Client: A loop tyrosine, ringed by binder side chains, marks this site on an amino acid transporter from Actinomycetes.

The target is: MLPIGEMLRVLNALEAAGCEVWVAGGWGIDVLIGRVTREHHDLDLLHRAEQEPLVIGELESSGYAERPGAVPGRPARFVMTDGRGHELDLHPLHIAGDGSAVQHLDDRGAAFHYPAAAFVTGTIEGVRVRCLSVDQQVAFHQGYDPRDRDLRDMASLRAAFGVTTHF

The starting minibinder is: QESFTEEDRGLSDEQLAEKAKKEWKKAKEDVKTDPAAREAVGEAEIRFFIIGQFIKELAEAGDKAAADELVREHPELAHVLYFQTPQ

Folding the sequences together gives this model.
């Protein structure tokens, strides 16, 4: 489990080091809503690719180390763990001048494109936190058979924002 | 499509989660057995779901190369492979 205190500790360390990161996944939904809606197993982060050495260095200073053999792995994502049950999923982004971004998915040119509007700010525990937009979270929750937590997260998002979802 | 309703007002997080699970289970059964339910969902949404599930199944079978090729054809489903919580 990765509790809110550890999420905020990690985010504060990265901010203090000058790293720009956005919270995705389940914690990203709670940041949008502005409260903790459930327990979370890990923290999904998107970071600027050019800042990655600084991001990794700061997370190492915070007790994390890269876990080899992530699937899927680089260039799309990599995993860092601290040996205390905390897990960070990191996703490098190449962010353009207009605010849009590219995430490379493999070494053969496959890529995912984010609109500039995908990158917003929420507030949780009085802390402003960069995160993915409601629309981007909805877009990421489709096209597969949802787990119970996916259904829960979409129900929470509907209750908070009045949006429609795929499930 | 799912939306917030008046029945949902005042429900706790746990109550909303439980209701969503029951409604999804019913919706899946209805699409399998009821042409009117399939019509309400729409053919494009059903095809999108089928492709996404196939990507996931290929990856789970260890055929990452085939899963990656299918993602390249349907980049809007990349999240199925790259943003799902590990099993």
């Amino acid at each position: 489990m990765l509790p809110i205190g550890e999420m905020l500790r990690v985010l504060n360390a990265l901010e203090a080091a000058g790293c720009e990161v956005w919270v995705a996944g389940g914690w990203g939904i709670d940041v949008l809503i502005g409260r903790v809606t459930r327990e979370h197993h890990d923290l999904d982060l998107l970071h600027r690719a050019e800042q990655e050495p600084l991001v990794i260095g700061e997370l190492e200073s915070s007790g994390y180390a890269e876990r080899p053999g992530a699937v899927p792995g680089r260039p799309a994502r990599f995993v860092m763990t601290d040996g205390r049950g905390h897990e960070l999923d990191l996703h490098p982004l190449h962010i353009a001048g207009d605010g849009s971004a590219v995430q490379h998915l493999d070494d053969r040119g496959a890529a995912f494109h984010y609109p500039a509007a995908a990158f917003v700010t929420g507030t949780i525990e009085g802390v402003r936190v960069r995160c993915l937009s409601v629309d981007q979270q909805v877009a990421f929750h489709q096209g597969y058979d949802p787990r119970d937590r996916d259904l829960r997260d979409m129900a929470s998002l509907r209750a908070a924002f009045g949006v429609t979802t795929h499930f | 499509q799912e939306s917030f309703t008046e029945e949902d007002r005042g429900l706790s997080d746990e109550q909303l989660a439980e209701k969503a699970k029951k409604e999804w289970k019913k919706a899946k059964e209805d699409v399998k057995t009821d042409p009117a339910a399939r019509e309400a969902v729409g053919e494009a949404e059903i095809r999108f779901f089928i492709i996404g599930q196939f990507i996931k199944e290929l990856a789970e079978a260890g055929d990452k190369a085939a899963a990656d090729e299918l993602v390249r054809e349907h980049p809007e489903l990349a999240h199925v492979l790259y943003f799902q919580t590990p099993q």

Consultant: That tyrosine is the target's Y144. Every structure and outcome here is a computational prediction, not an assay result.

Client: Any binding benefit from the binder changes E2F and K64Y?

Consultant: Yes, a predicted benefit, and both enter the running best. F2 keeps the backbone hydrogen bond to target T165 and lies against H166 as well as R158 and F167. In helix 4, K64 grazes target P72, whereas Y64 rests on V71. Either ring may help by burying surface.

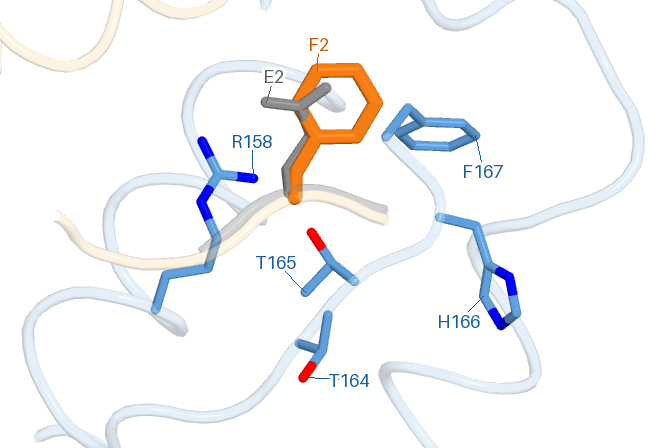
E2F beside R158, H166 and F167, with the old side chain gray, the new one orange and target residues blue. Here and below, any dashes link polar atoms that lie close in one sampled model; only those that persist from model to model count as bonds in the text.

Client: Gain, loss or no change from F2E with F4L?

Consultant: A predicted loss. E2 gives up target H166, while L4 still meets R158 and A159. This binder loop may prefer broad aromatic faces, though the step cannot apportion blame.

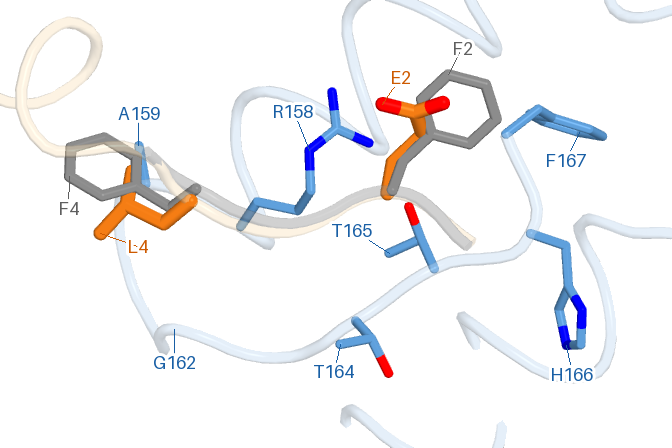
F2E and F4L near target R158, A159, H166 and F167.

Client: Does F83T sacrifice binding strength?

Consultant: No, predicted strength is roughly preserved, though F83 stays. In helix 5, the ring touches target H91 and F140, and threonine reaches only F140. Neighbouring contacts also lapse, so the contacts don't explain this tolerance.

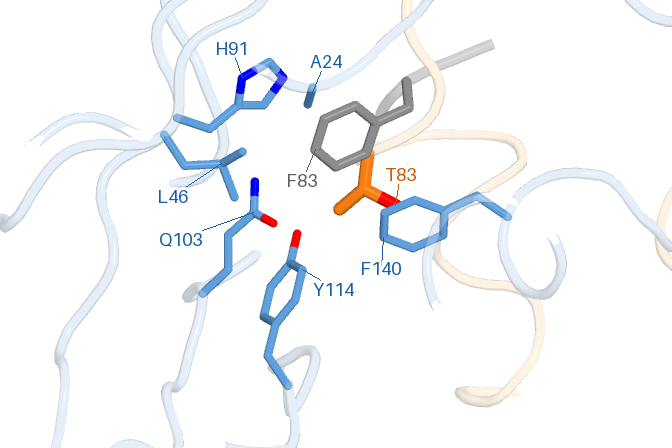
F83T near target H91 and F140.

Client: Any binding benefit from V80L?

Consultant: None. It's a predicted liability. Both side chains meet target Y144 from helix 5, but binder Q53 and K56 lose hydrogen bonds to the backbone of G143 and D145. The longer leucine may nudge that loop away.

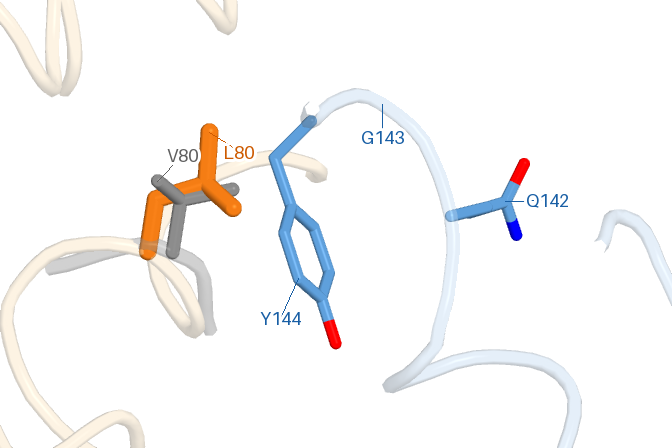
V80L near target Q142, G143 and Y144.

Client: Gain, loss or no change from Q1S?

Consultant: A computed gain, so S1 is carried forward. The terminal glutamine skims target T164, T165 and H166, and serine skims only T164 and T165. Binder Y82 also loses its backbone hydrogen bond to target H91. None of this explains the improvement.

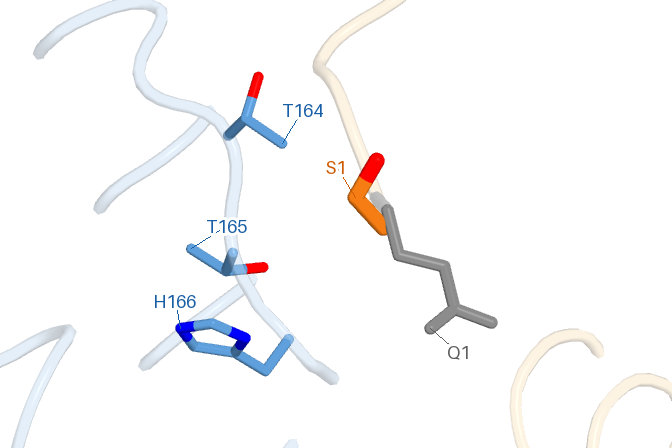
Q1S near target T164, T165 and H166.

Client: Does W24V sacrifice binding strength?

Consultant: Yes, a great deal of predicted strength. In helix 1, tryptophan hydrogen-bonds to target D145 and nestles against P146, L151 and F167. The variant cannot be placed reliably, but valine presumably fails for lack of reach and a side-chain hydrogen-bond donor.

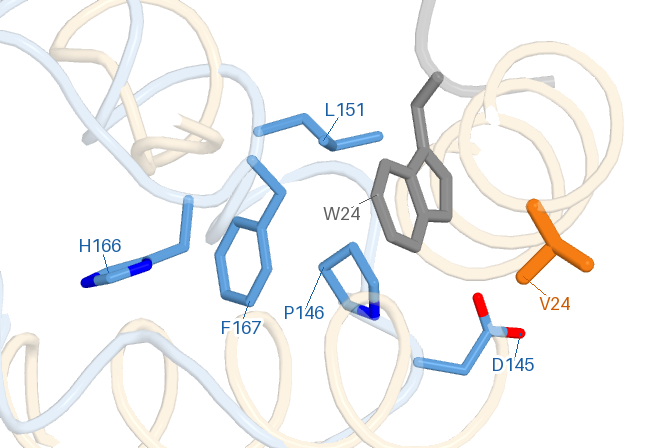
W24V laid onto the earlier design's pose, near target D145, P146, L151 and F167.

Client: Any binding benefit from V80S?

Consultant: None. It's a large predicted liability. Serine still touches target Y144 and adds a hydrogen bond to the Q142 backbone, and binder F83 gains contacts. However, binder Q53 loses its bonds to target G143 and D145, and K21 leaves target L151. Valine's nonpolar, branched shape may seat the loop better.

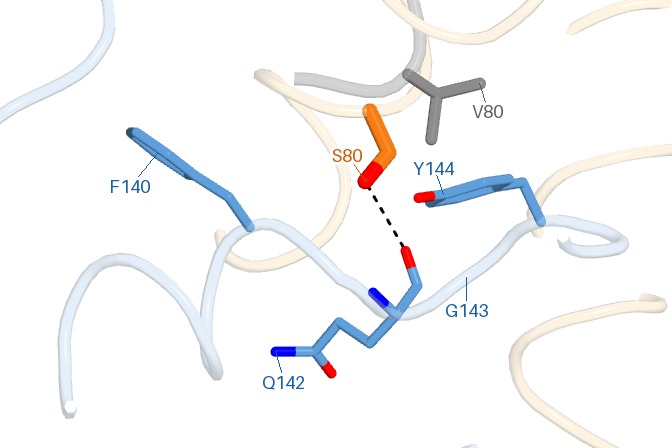
V80S near target Q142, G143 and Y144.

Client: Gain, loss or no change from F48H?

Consultant: Essentially no change in predicted binding, and F48 stays. Phenylalanine in helix 3 covers target Q142 and G143, while the more polar histidine only brushes G143. That contact seems to contribute little.

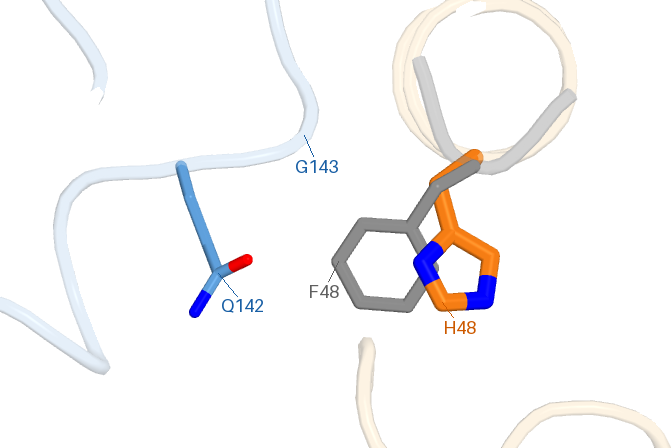
F48H near target Q142 and G143.

Client: Does W24Y sacrifice binding strength?

Consultant: Yes, modelled strength is sacrificed. Tyrosine retains the hydrogen bond to target D145 and the contacts with P146, L151 and F167, so these don't explain the drop. Tryptophan's larger ring may fill the space better.

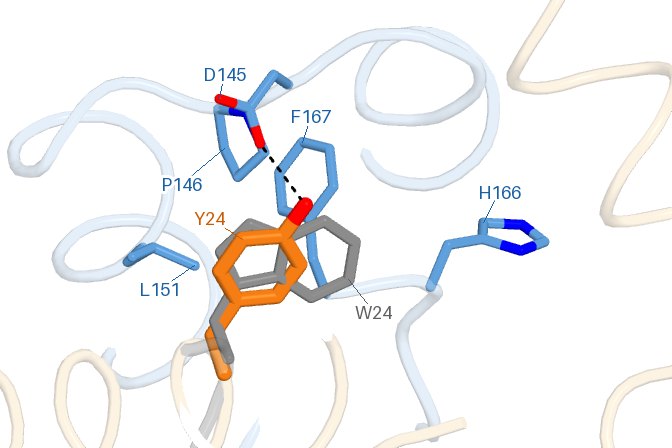
W24Y near target D145, P146, L151 and F167.

Client: Any binding benefit from D68Q?

Consultant: Yes, a predicted benefit, and Q68 joins the running best. The aspartate in helix 4 sits near target D106, another negative charge. Neutral glutamine only grazes L105 and D106, so relief from repulsion is the likely reason. Meanwhile binder A78 meets target F112, and binder F83 leaves Q103.

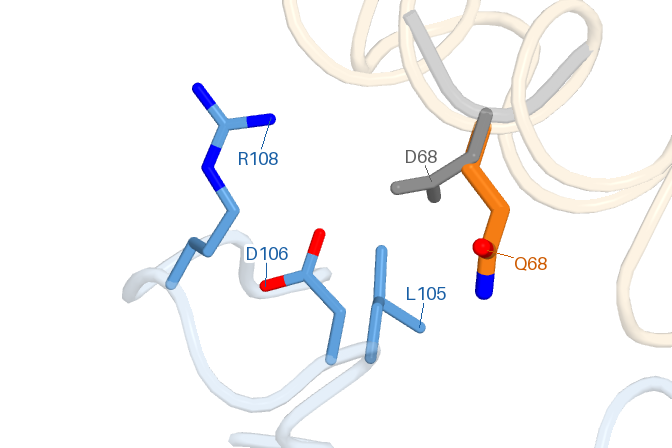
D68Q near target L105, D106 and R108.

Client: Gain, loss or no change from F83Y?

Consultant: A predicted gain, and Y83 is kept. The ring loses target A24 but stays against H91 and F140, and its new hydroxyl hydrogen-bonds to Y114, which plausibly helps. In the binder's tail, P86 also meets target R77, and Q87 makes backbone hydrogen bonds with target R67 and V71.

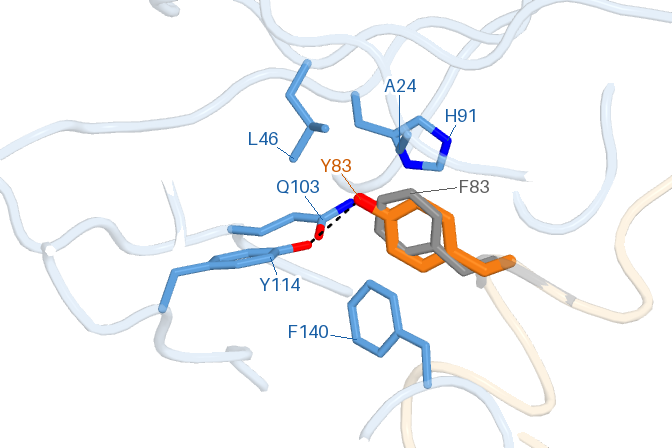
F83Y near target A24, H91, Y114 and F140.

Client: Does K28Y sacrifice binding strength?

Consultant: Yes, computed strength falls. The lysine in helix 1 forms a salt bridge with target D145, whereas tyrosine finds no lasting partner. A positive charge appears to suit this acidic spot.

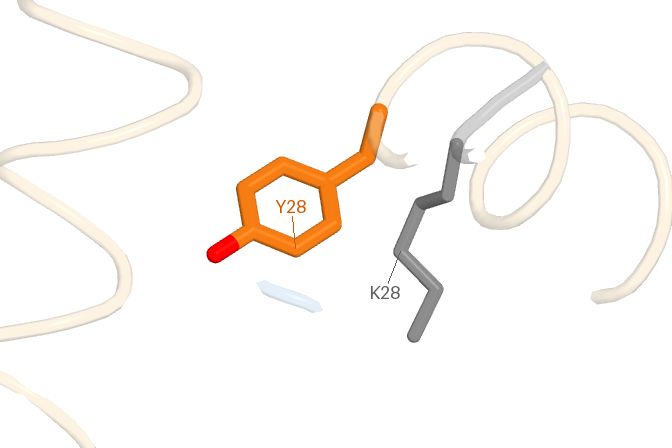
K28Y, with the old binder laid onto the new pose and no target residue close enough to draw.

Client: Any binding benefit from S3E with F49Q?

Consultant: No predicted benefit, no harm, and neither is kept. E3 settles against target T164, which serine only skims. In helix 3, F49 lies over target Y144 and D145, while glutamine merely brushes G143. The effects may cancel, or both may be small.

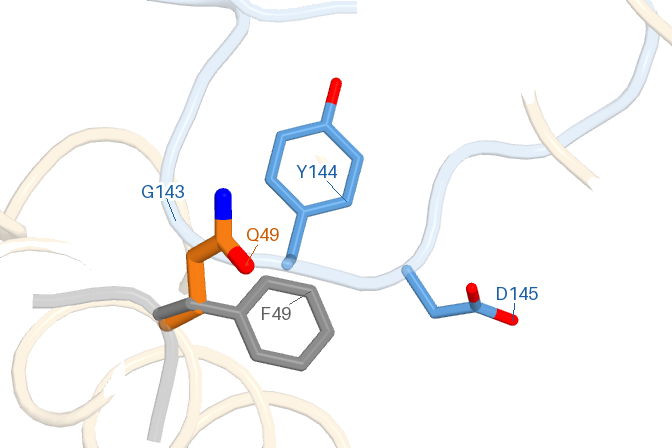
F49Q near target G143, Y144 and D145.

Client: Gain, loss or no change from H79T with V80M?

Consultant: A large predicted loss. T79 stays against target F140 but bonds to its backbone, where histidine bonds to that of Q142. M80 still touches target Y144, yet binder K56 loses that ring and Q53 loses its bond to G143, despite new contacts elsewhere. Methionine may unseat the loop, but either change could be responsible.

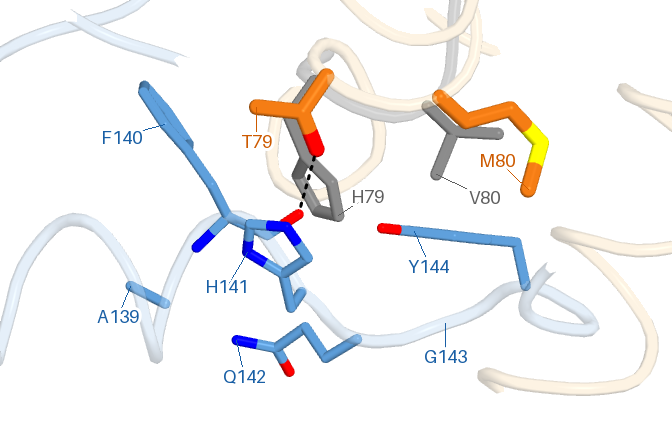
H79T and V80M near target F140, Q142, G143 and Y144.

Client: Does Y82I sacrifice binding strength?

Consultant: No, expected strength is about the same, and Y82 stays. Isoleucine keeps target A76 and L105 but drops P72 and the hydrogen bond to the L105 backbone, while binder Y83 picks up target A24 and D44. Nonpolar bulk may be enough here.

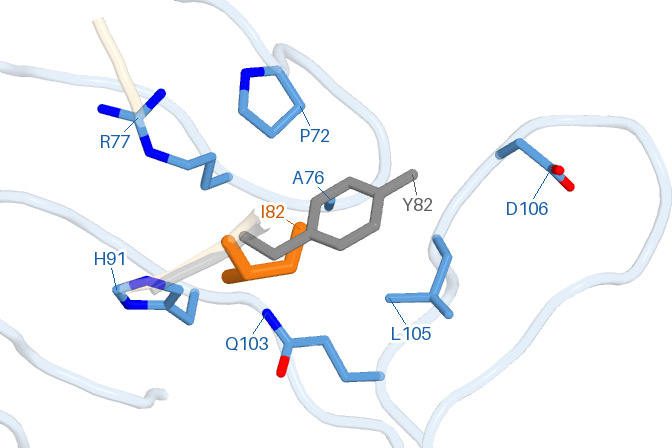
Y82I near target P72, A76 and L105.

Client: Any binding benefit from Q53N?

Consultant: Neither benefit nor harm is predicted, so Q53 stays. In helix 3, the shorter amide keeps the hydrogen bond to the target's D145 backbone and trades the backbone bond with G143 for contact with Y144. Either amide seems to serve.

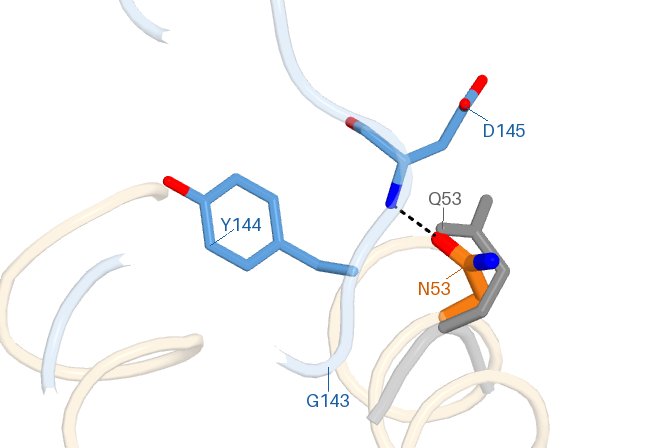
Q53N near target G143, Y144 and D145.

Client: Which design ranks best overall?

Consultant: The one carrying Q1S, E2F, K64Y, D68Q and F83Y. It is predicted to bind far better than the start, with a confidently modelled interface.

Its sequence is: SFSFTEEDRGLSDEQLAEKAKKEWKKAKEDVKTDPAAREAVGEAEIRFFIIGQFIKELAEAGDYAAAQELVREHPELAHVLYYQTPQ

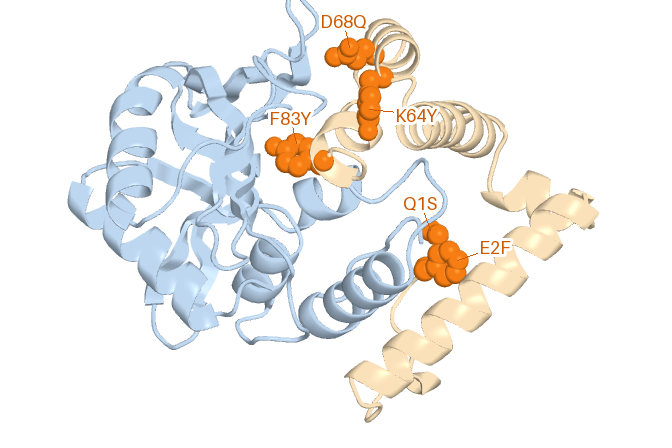
The final complex, with the target pale blue, the binder pale orange and side chains that differ from the start as orange spheres.

Client: What does this target want from a binder?

Consultant: The predictions favor a close fit around the target's Y144 and D145. On the binder, that means tryptophan at 24 for a broad ring and a hydrogen bond, a positive charge at 28, and compact valine at 80. They also favor tyrosine at 83 to reach target Y114, and a neutral residue at 68. Aromatics at 2, 4 and 64 have support only from paired changes, and serine at 1 is favored for unclear reasons. Positions 48, 53 and 82 tolerate the replacements tried.

The predictions argue against shrinking binder W24, replacing V80 with something longer or polar, removing the K28 salt bridge, or placing an acid beside target D106.